The surface that the binder covers is a largely nonpolar patch of helix and loop, with a few polar and charged groups at its edges. It belongs to the target, a hydrogenase maturation protease from Chloroflexota. The binder is a small helical protein.

Target sequence: MTLPAPARDVLILGIGNPLMGDDGVGIRAAEALARSELPEGVTVQEAGLPGWGLPSWLEGRSRVILVDAVQMDAAPGAWKRFRFGDLRLALEDSSLSLHAPGLACGLALTEALNLLPEDLTLYGVQPAQIAAGEGLSAEVSACLPELVQTILSDL
Starting binder sequence: RREALRDILRSFSSESLEEFKEAFETLLRYVDKIENPSAIPKIFKEMAKEFSEDLDEDALEAFKAIAEEFEDMSIEEFKDMLRSIL

This is the structural model for those sequences.
Amino acid sequence: MTLPAPARDVLILGIGNPLMGDDGVGIRAAEALARSELPEGVTVQEAGLPGWGLPSWLEGRSRVILVDAVQMDAAPGAWKRFRFGDLRLALEDSSLSLHAPGLACGLALTEALNLLPEDLTLYGVQPAQIAAGEGLSAEVSACLPELVQTILSDL
Amino acid sequence: RREALRDILRSFSSESLEEFKEAFETLLRYVDKIENPSAIPKIFKEMAKEFSEDLDEDALEAFKAIAEEFEDMSIEEFKDMLRSIL
């Protein structure tokens, strides 16, 4: 007899601009996740550059996973998982910055409105280059398979 | 006070003013849901970072003025201030 699977209500949001080199990594990760076998209750969406609209994406959600390019002074293609509390501290002490315009403002607004999901996680990828043009650098492109598998295993 | 803030907003470029207006419209949409008004200065601090490269002195003054006004006003007065800017 198999136990029923736990209910899932997970939103995965790809953040970034795919026309700006490695700033597209969140979008490319979302595309790869959308082609994967997703557990029931998991939704993947490309939010682009939500900015001040972020509360509308997060309101009413219990668990959200963001994927984005993050300047964190690491080797290109390195990536790290941040729970929101750790992300907030890193932003406050300037040990990292979010590349997507307005994302930090959107997170602060969501927090002030008490609309943060109970479980908010960011997978941040260190870019090699952010410049006009489609396509990820070799370093960042190479990280996607492991990143995607890690996100899938954390669901 | 509101007159000084309005004058600062008039000095913004049209692109910065549109972003400012969008932020205020978003705040108005959610203002009745704000449970911890002391978090609102954090929002204005992040706005100051966003605008500082383009209009840093004026944007910083506008955000500071808004934060100071909020310390002395109720939520309903805050809503009225935001409506007067838009």

On the target, Trp52 lies at one side of the patch, with Ser56 and Glu59 nearby. Cys105, Ala108, Leu109, Ala112 and Leu113 line a helix, and Leu115 follows in a loop. The binder meets them with its second and third helices and the loop between. All structures and changes in binding described here are a model's predictions; none has been observed in an experiment.

Problem: The first trial pairs Y30I with K42E. In the starting design, binder Tyr30, on helix 2, hydrogen-bonds to target Ser56 and packs against Leu113 and Leu115. Binder Lys42, on helix 3, sits near target Arg88, a like charge. What happens to binding?

Solution: The pair is predicted to bind more weakly, so the start remains the current lead. The model gives no reliable placement for either new residue. Isoleucine cannot make tyrosine's hydrogen bond, which may matter, but the two mutations are not separated.

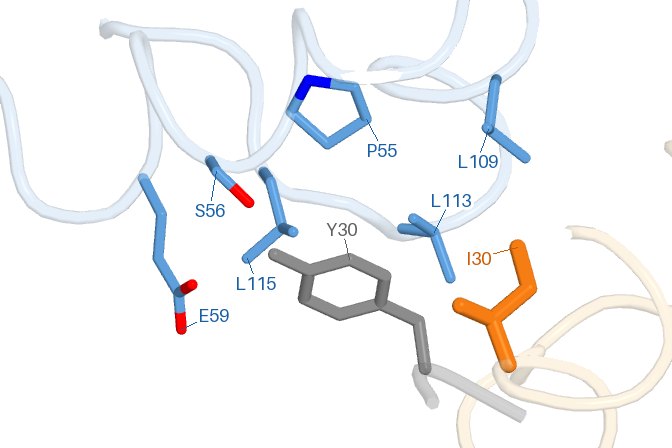
Close-up of Y30I, with the old side chain in gray, the new one in orange and target residues including Ser56, Leu113 and Leu115 in blue. Only one of the repeated predictions is pictured each time, with dashes for its possible hydrogen bonds; the text counts only contacts that most of the models share.

Problem: The next trial combines Y30F, I34G and A39T. Tyr30 has the contacts just described, Ile34 in the loop packs on target Leu113, and Ala39 on helix 3 packs on Ala112. Does the trio help?

Solution: It is computed to be unfavorable, and the lead stays. Again the new contacts cannot be read with confidence. Glycine has no side chain to replace isoleucine's nonpolar contact, a possible cost, though any of the three could be responsible.

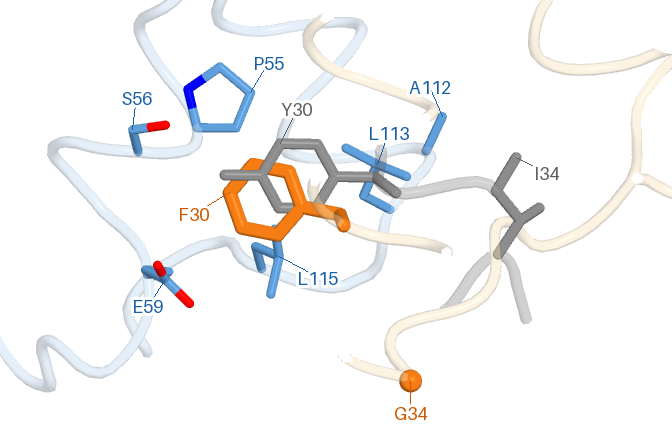
Close-up of Y30F and I34G, with target residues including Ser56, Ala112, Leu113 and Leu115.

Problem: Now Y30H is joined by E46F. Tyr30 still bonds to Ser56 and packs on Leu113 and Leu115, while Glu46 on helix 3 rests against target Cys105. Which way does the balance tip?

Solution: Neither way: predicted binding is about unchanged, and the lead is kept. His30 retains only Leu113, whereas Phe46 reaches Leu91, Glu92, Ala104, Cys105 and Ala108. The larger aromatic surface at 46 may offset what is lost at 30.

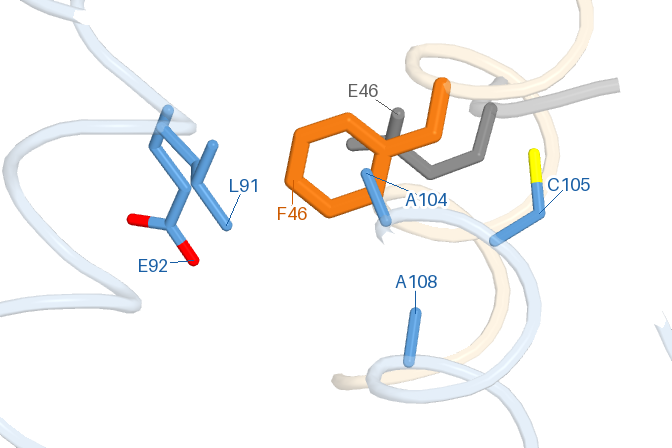
Close-up of E46F, with target residues Leu91, Glu92, Ala104, Cys105 and Ala108.

Problem: This trial makes one mutation, K33R. Lys33, near the end of helix 2, forms a salt bridge with target Glu59. Does it matter which positive residue does this job?

Solution: It seems to. K33R is predicted to boost binding and becomes the current lead. Arg33 keeps the salt bridge, and neighboring Ile34 now packs on Ala112. Arginine's larger charged group may suit Glu59 better.

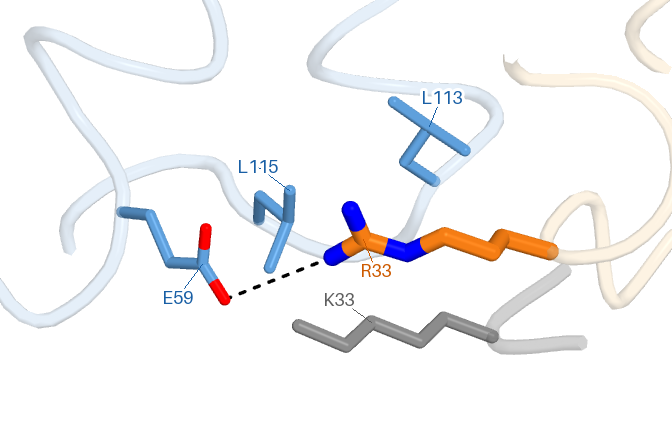
Close-up of K33R, with target residues Glu59, Leu113 and Leu115.

Problem: With Arg33 in place, the mutation is E50Y. Glu50 on helix 3 packs on target Pro101, and its side chain hydrogen-bonds to the backbone of Gly102. Can an aromatic ring do better here?

Solution: Not in this setting: E50Y is disfavored by the calculation, and the lead stands. Tyr50 packs on Pro101, Gly102 and Cys105, and Tyr30 gains Pro55, but Ile34 loses Ala112. Losing glutamate's hydrogen bond probably contributes.

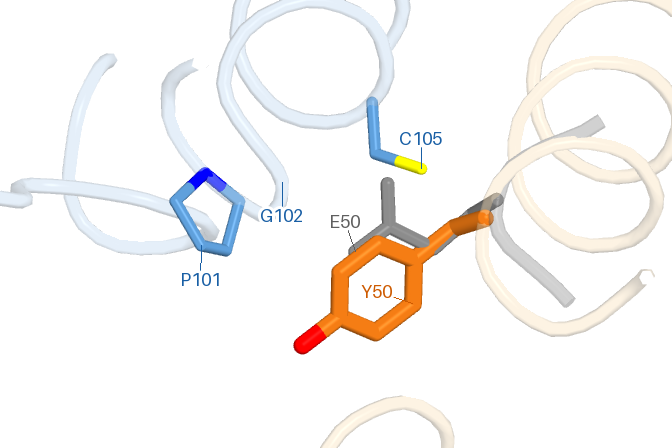
Close-up of E50Y, with target residues Pro101, Gly102 and Cys105.

Problem: The trial R33M tests the salt bridge between Arg33 and target Glu59 by putting in a flexible, uncharged side chain. How much is lost or gained?

Solution: R33M is predicted to diminish binding, and Arg33 stays. Met33 only grazes Ala112 and Leu113. It cannot pair with the charge on Glu59, which may be part of the cost.

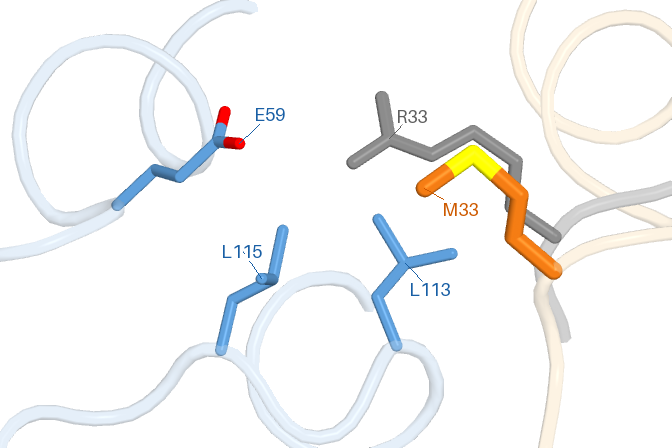
Close-up of R33M, with target residues Glu59, Leu113 and Leu115.

Problem: At the same position, R33Y swaps the arginine that pairs with Glu59 for a large aromatic residue. Does it fare like methionine?

Solution: No; the calculation puts it level with the lead, which is retained. Tyr33 also gives up the salt bridge and has just a slight contact with Leu113. Losing the charge pair therefore cannot by itself explain the methionine result, and the contacts do not show what compensates here.

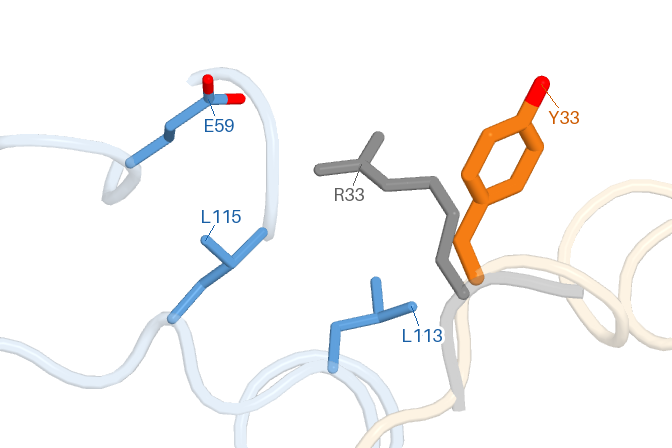
Close-up of R33Y, with target residues Glu59, Leu113 and Leu115.

Problem: Attention moves to the loop with I34M. Ile34 packs on target Ala112. Is a longer nonpolar side chain an improvement?

Solution: I34M is computed to be unfavorable, and the lead is unchanged. Met34 touches Leu109, Ala112 and Leu113, all lightly. Both residues are nonpolar, so the contacts offer no clear reason.

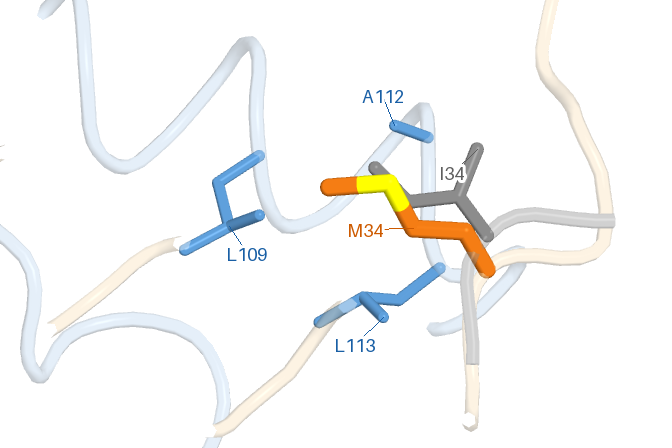
Close-up of I34M, with target residues Leu109, Ala112 and Leu113.

Problem: Three mutations arrive together: E22V, E46L and E50Y. Glu22 on helix 2 has no steady contact. Glu46 packs on target Ala104 and Cys105, and Glu50 packs on Pro101 and bonds to the backbone of Gly102. What does removing three negative charges do?

Solution: The trio is favored by the calculation and becomes the current lead. The binder shifts on the target. Val22, Leu46 and Tyr50 all now pack on Trp52; Leu46 also meets Ala108 and Leu109, and Tyr50 meets Pro101 and Cys105. Thr26 gains a hydrogen bond to Trp52's backbone. More nonpolar cover over Trp52 is a plausible reason, but no single mutation can take the credit, and E50Y alone did not help.

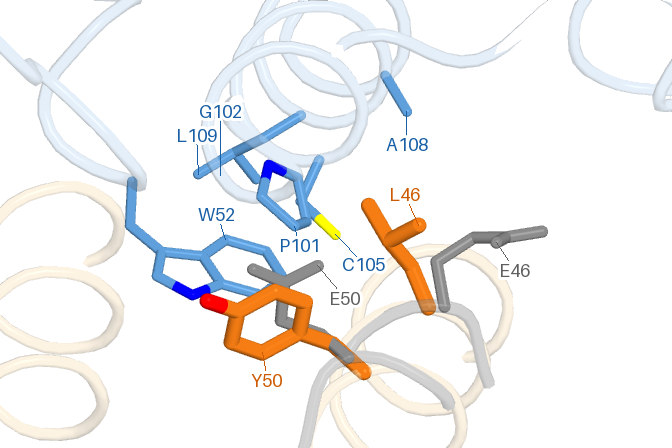
Close-up of E46L and E50Y, the old binder laid onto the new pose, with target residues including Trp52, Cys105, Ala108 and Leu109.

Problem: The new lead is tested with E19D and A23R, both on helix 2. Glu19 just brushes target Trp52, and Ala23 packs against it. Can this spot take a bigger, charged residue?

Solution: The pair is predicted to bind far more weakly, so the lead holds. The model no longer places these residues reliably. A bulky, charged arginine in place of small alanine beside Trp52 is the likelier culprit, though the trial does not isolate it.

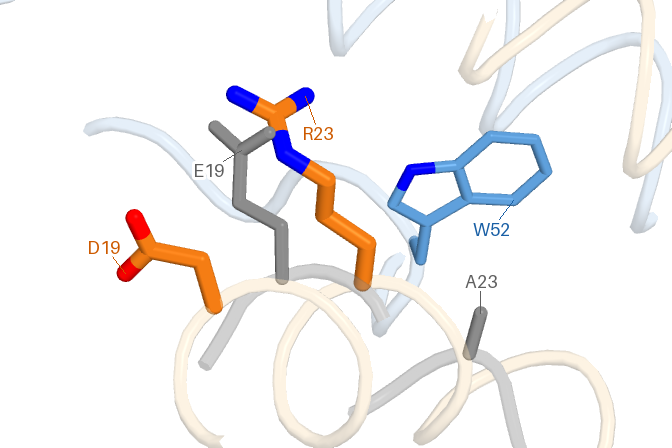
Close-up of A23R and E19D, the variant laid onto the earlier design's pose, with target residue Trp52.

Problem: Next come R29Q and L46Y. Arg29 lightly touches target Ser56, and Leu46 packs on Trp52, Ala108 and Leu109. Does a ring at 46 serve as well as leucine?

Solution: Together they are predicted to diminish binding, and Leu46 stays. Tyr46 turns to Leu91, Ala104 and Ala108, and Gln29 has no steady contact. Val22 also loses Trp52, while Tyr30 loses its packing on Ser56 and Glu59. Reduced nonpolar cover of Trp52 may explain part of this.

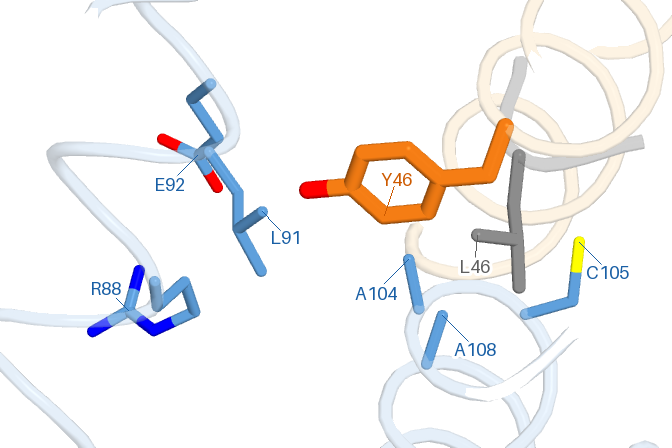
Close-up of L46Y, the old binder laid onto the new pose, with target residues including Leu91, Ala104, Cys105 and Ala108.

Problem: Y30F returns, now with I34A. Tyr30 packs on target Pro55, Ser56, Glu59, Leu113 and Leu115 and hydrogen-bonds to Ser56 and Glu59. Ile34 packs on Leu113. Can those bonds be spared?

Solution: It appears so: the pair is predicted to bind more tightly and is the new current lead. Phe30 keeps every packing contact without the hydrogen bonds, and Ala34 lightly touches Ala112 and Leu113. A nonpolar ring may suit this largely nonpolar pocket, but the gain belongs to the pair.

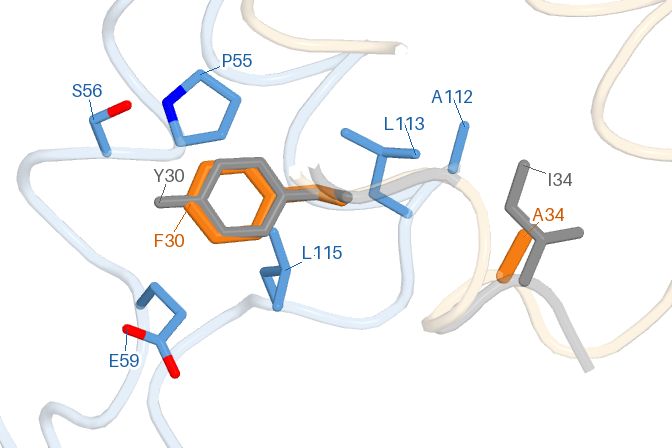
Close-up of Y30F and I34A, with target residues including Pro55, Ser56, Glu59, Leu113 and Leu115.

Problem: This trial makes V22G and A34W. Val22 packs on target Trp52, and Ala34 lightly touches Ala112 and Leu113. One side chain vanishes while another grows; what follows?

Solution: The change is computed to be strongly unfavorable, and the lead remains. Trp34 does pack on Leu113, but Gly22 touches nothing steadily and Phe51 also loses Trp52. The lost nonpolar contact at Trp52 probably hurts, though tryptophan's bulk could too.

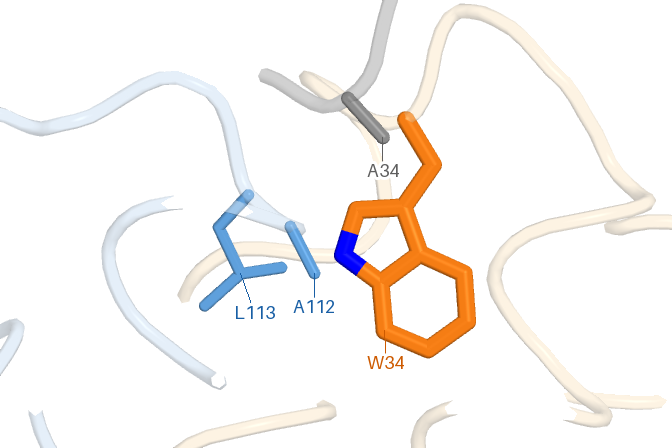
Close-up of A34W, with target residues Ala112 and Leu113.

Problem: A34S is now paired with F51K. Ala34 has its light contacts with Ala112 and Leu113, and Phe51 on helix 3 packs on target Trp52. Are polar replacements tolerated?

Solution: The pair is disfavored by the calculation, and the lead is kept. Ser34 touches the same two residues as lightly as alanine did, whereas Lys51 has no steady contact. Losing the aromatic residue beside Trp52 is the likelier cause.

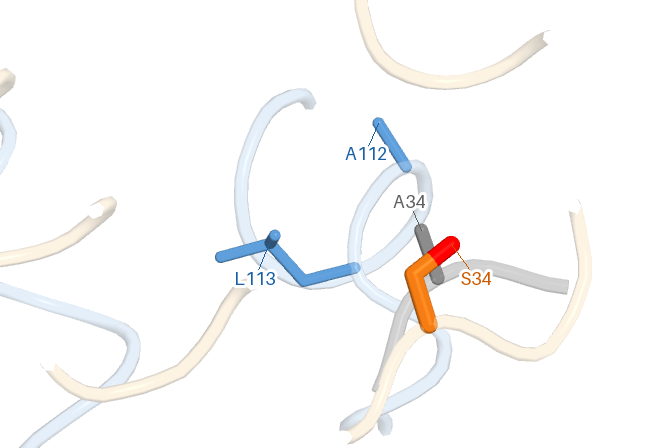
Close-up of A34S, with target residues Ala112 and Leu113.

Problem: Three mutations follow: L27W, M47R and F51E. Leu27 lightly touches target Leu109 and Leu113, while Met47 and Phe51 both pack on Trp52. What do a larger ring and two charges do?

Solution: They are predicted to bind far more weakly, leaving the lead in place. No trustworthy contacts emerge for the new residues. Replacing two nonpolar partners of Trp52 with charged ones plausibly costs much, but the share of each mutation is unknown.

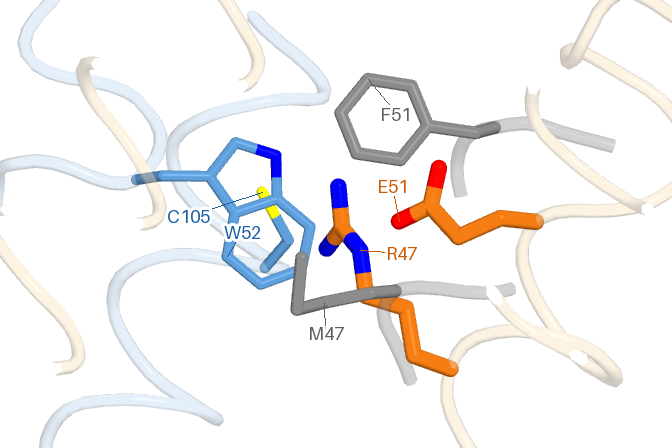
Close-up of F51E and M47R, the variant laid onto the earlier design's pose, with target residues Trp52 and Cys105.

Problem: The mutations here are E35K and K49G. Glu35 in the loop packs on target Asn114, and Lys49 on helix 3 has no steady contact. Can changes this peripheral matter?

Solution: They are predicted to boost binding, and the pair joins the current lead. Lys35 still packs on Asn114 and Gly49 touches nothing steadily. Elsewhere, Leu27 gains Leu109, Ala39 gains Ala112 and Ile43 gains Ala108, while Leu46 loses Ala108. The contacts do not show how the mutations bring this about.

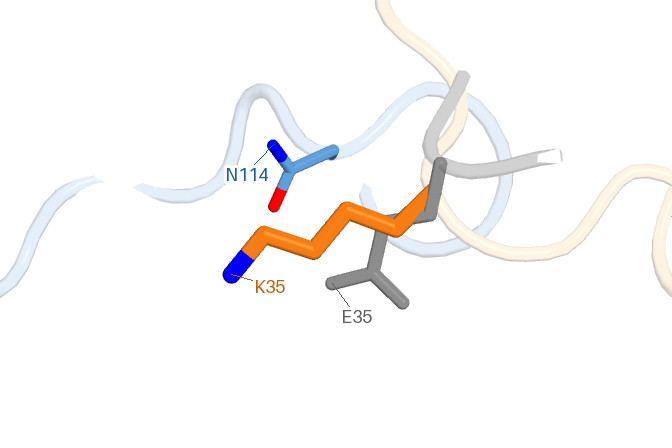
Close-up of E35K, with target residue Asn114.

Problem: V22W and A39I enlarge two nonpolar residues. Val22 packs on target Trp52, and Ala39 packs on Ala112. Is bigger better?

Solution: Far from it: binding is predicted to be much weaker, and the lead stands. Trp22 packs on Pro50, Gly51 and Gly53 instead of Trp52, and Ile39 only skims Ala112 and Leu113. Lys35 loses Asn114 and Ile43 loses Ala108, though Thr26 gains Trp52 and Leu46 gains Ala108. The added bulk may fit poorly at one or both sites.

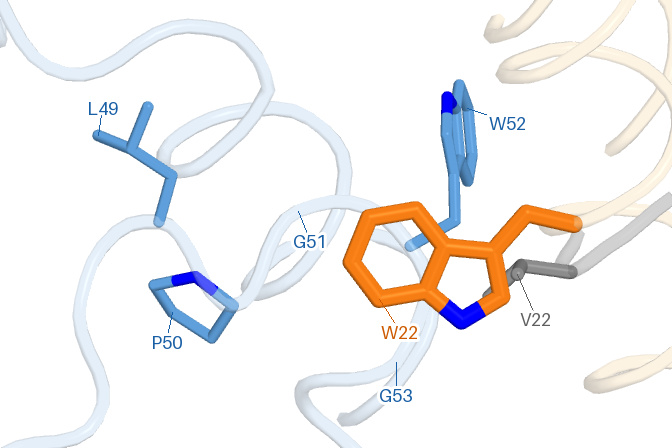
Close-up of V22W, with target residues including Pro50, Gly51, Trp52 and Gly53.

The best design is therefore the one carrying K33R, E22V, E46L, E50Y, Y30F, I34A, E35K and K49G. It is predicted to bind far more tightly than the start.

Final binder sequence: RREALRDILRSFSSESLEEFKVAFETLLRFVDRAKNPSAIPKIFKLMAGYFSEDLDEDALEAFKAIAEEFEDMSIEEFKDMLRSIL

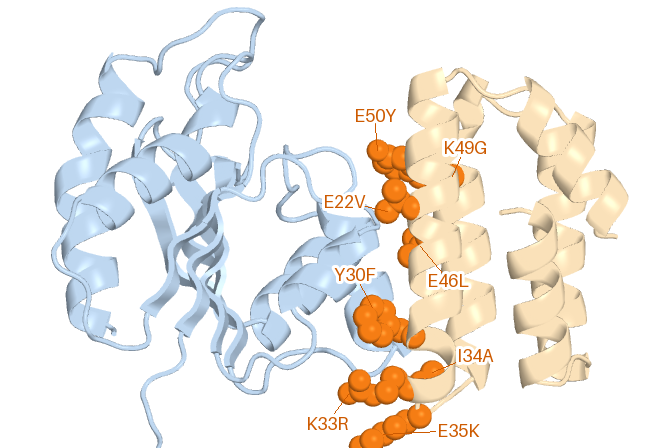
The whole final complex, with the target in pale blue, the binder in pale orange and the side chains that differ from the start as orange spheres.

What does this target want from a binder? Above all, the predictions favor nonpolar cover over target Trp52, supplied by Val22, Ala23, Leu46, Met47, Tyr50 and Phe51. Charged replacements at 23, 47 and 51 all appear in losing combinations, as do glycine and tryptophan at 22. Tyrosine at 50 is favored only alongside Val22 and Leu46; alone, in the earlier pose, it loses.

At position 30, phenylalanine does well against Pro55, Leu113 and Leu115, although its one success comes with Ala34. Position 33 favors arginine, which pairs with Glu59; lysine and methionine do worse, but tyrosine draws level, so the charge is not strictly required. Small alanines suit 34 and 39, next to Ala112, and larger residues there bring no gain, though most were tested in company. Leu27 and Ile43 complete the nonpolar contact with Leu109. The things to avoid, as far as these predictions go, are charge beside Trp52 and extra bulk where the fit is already close.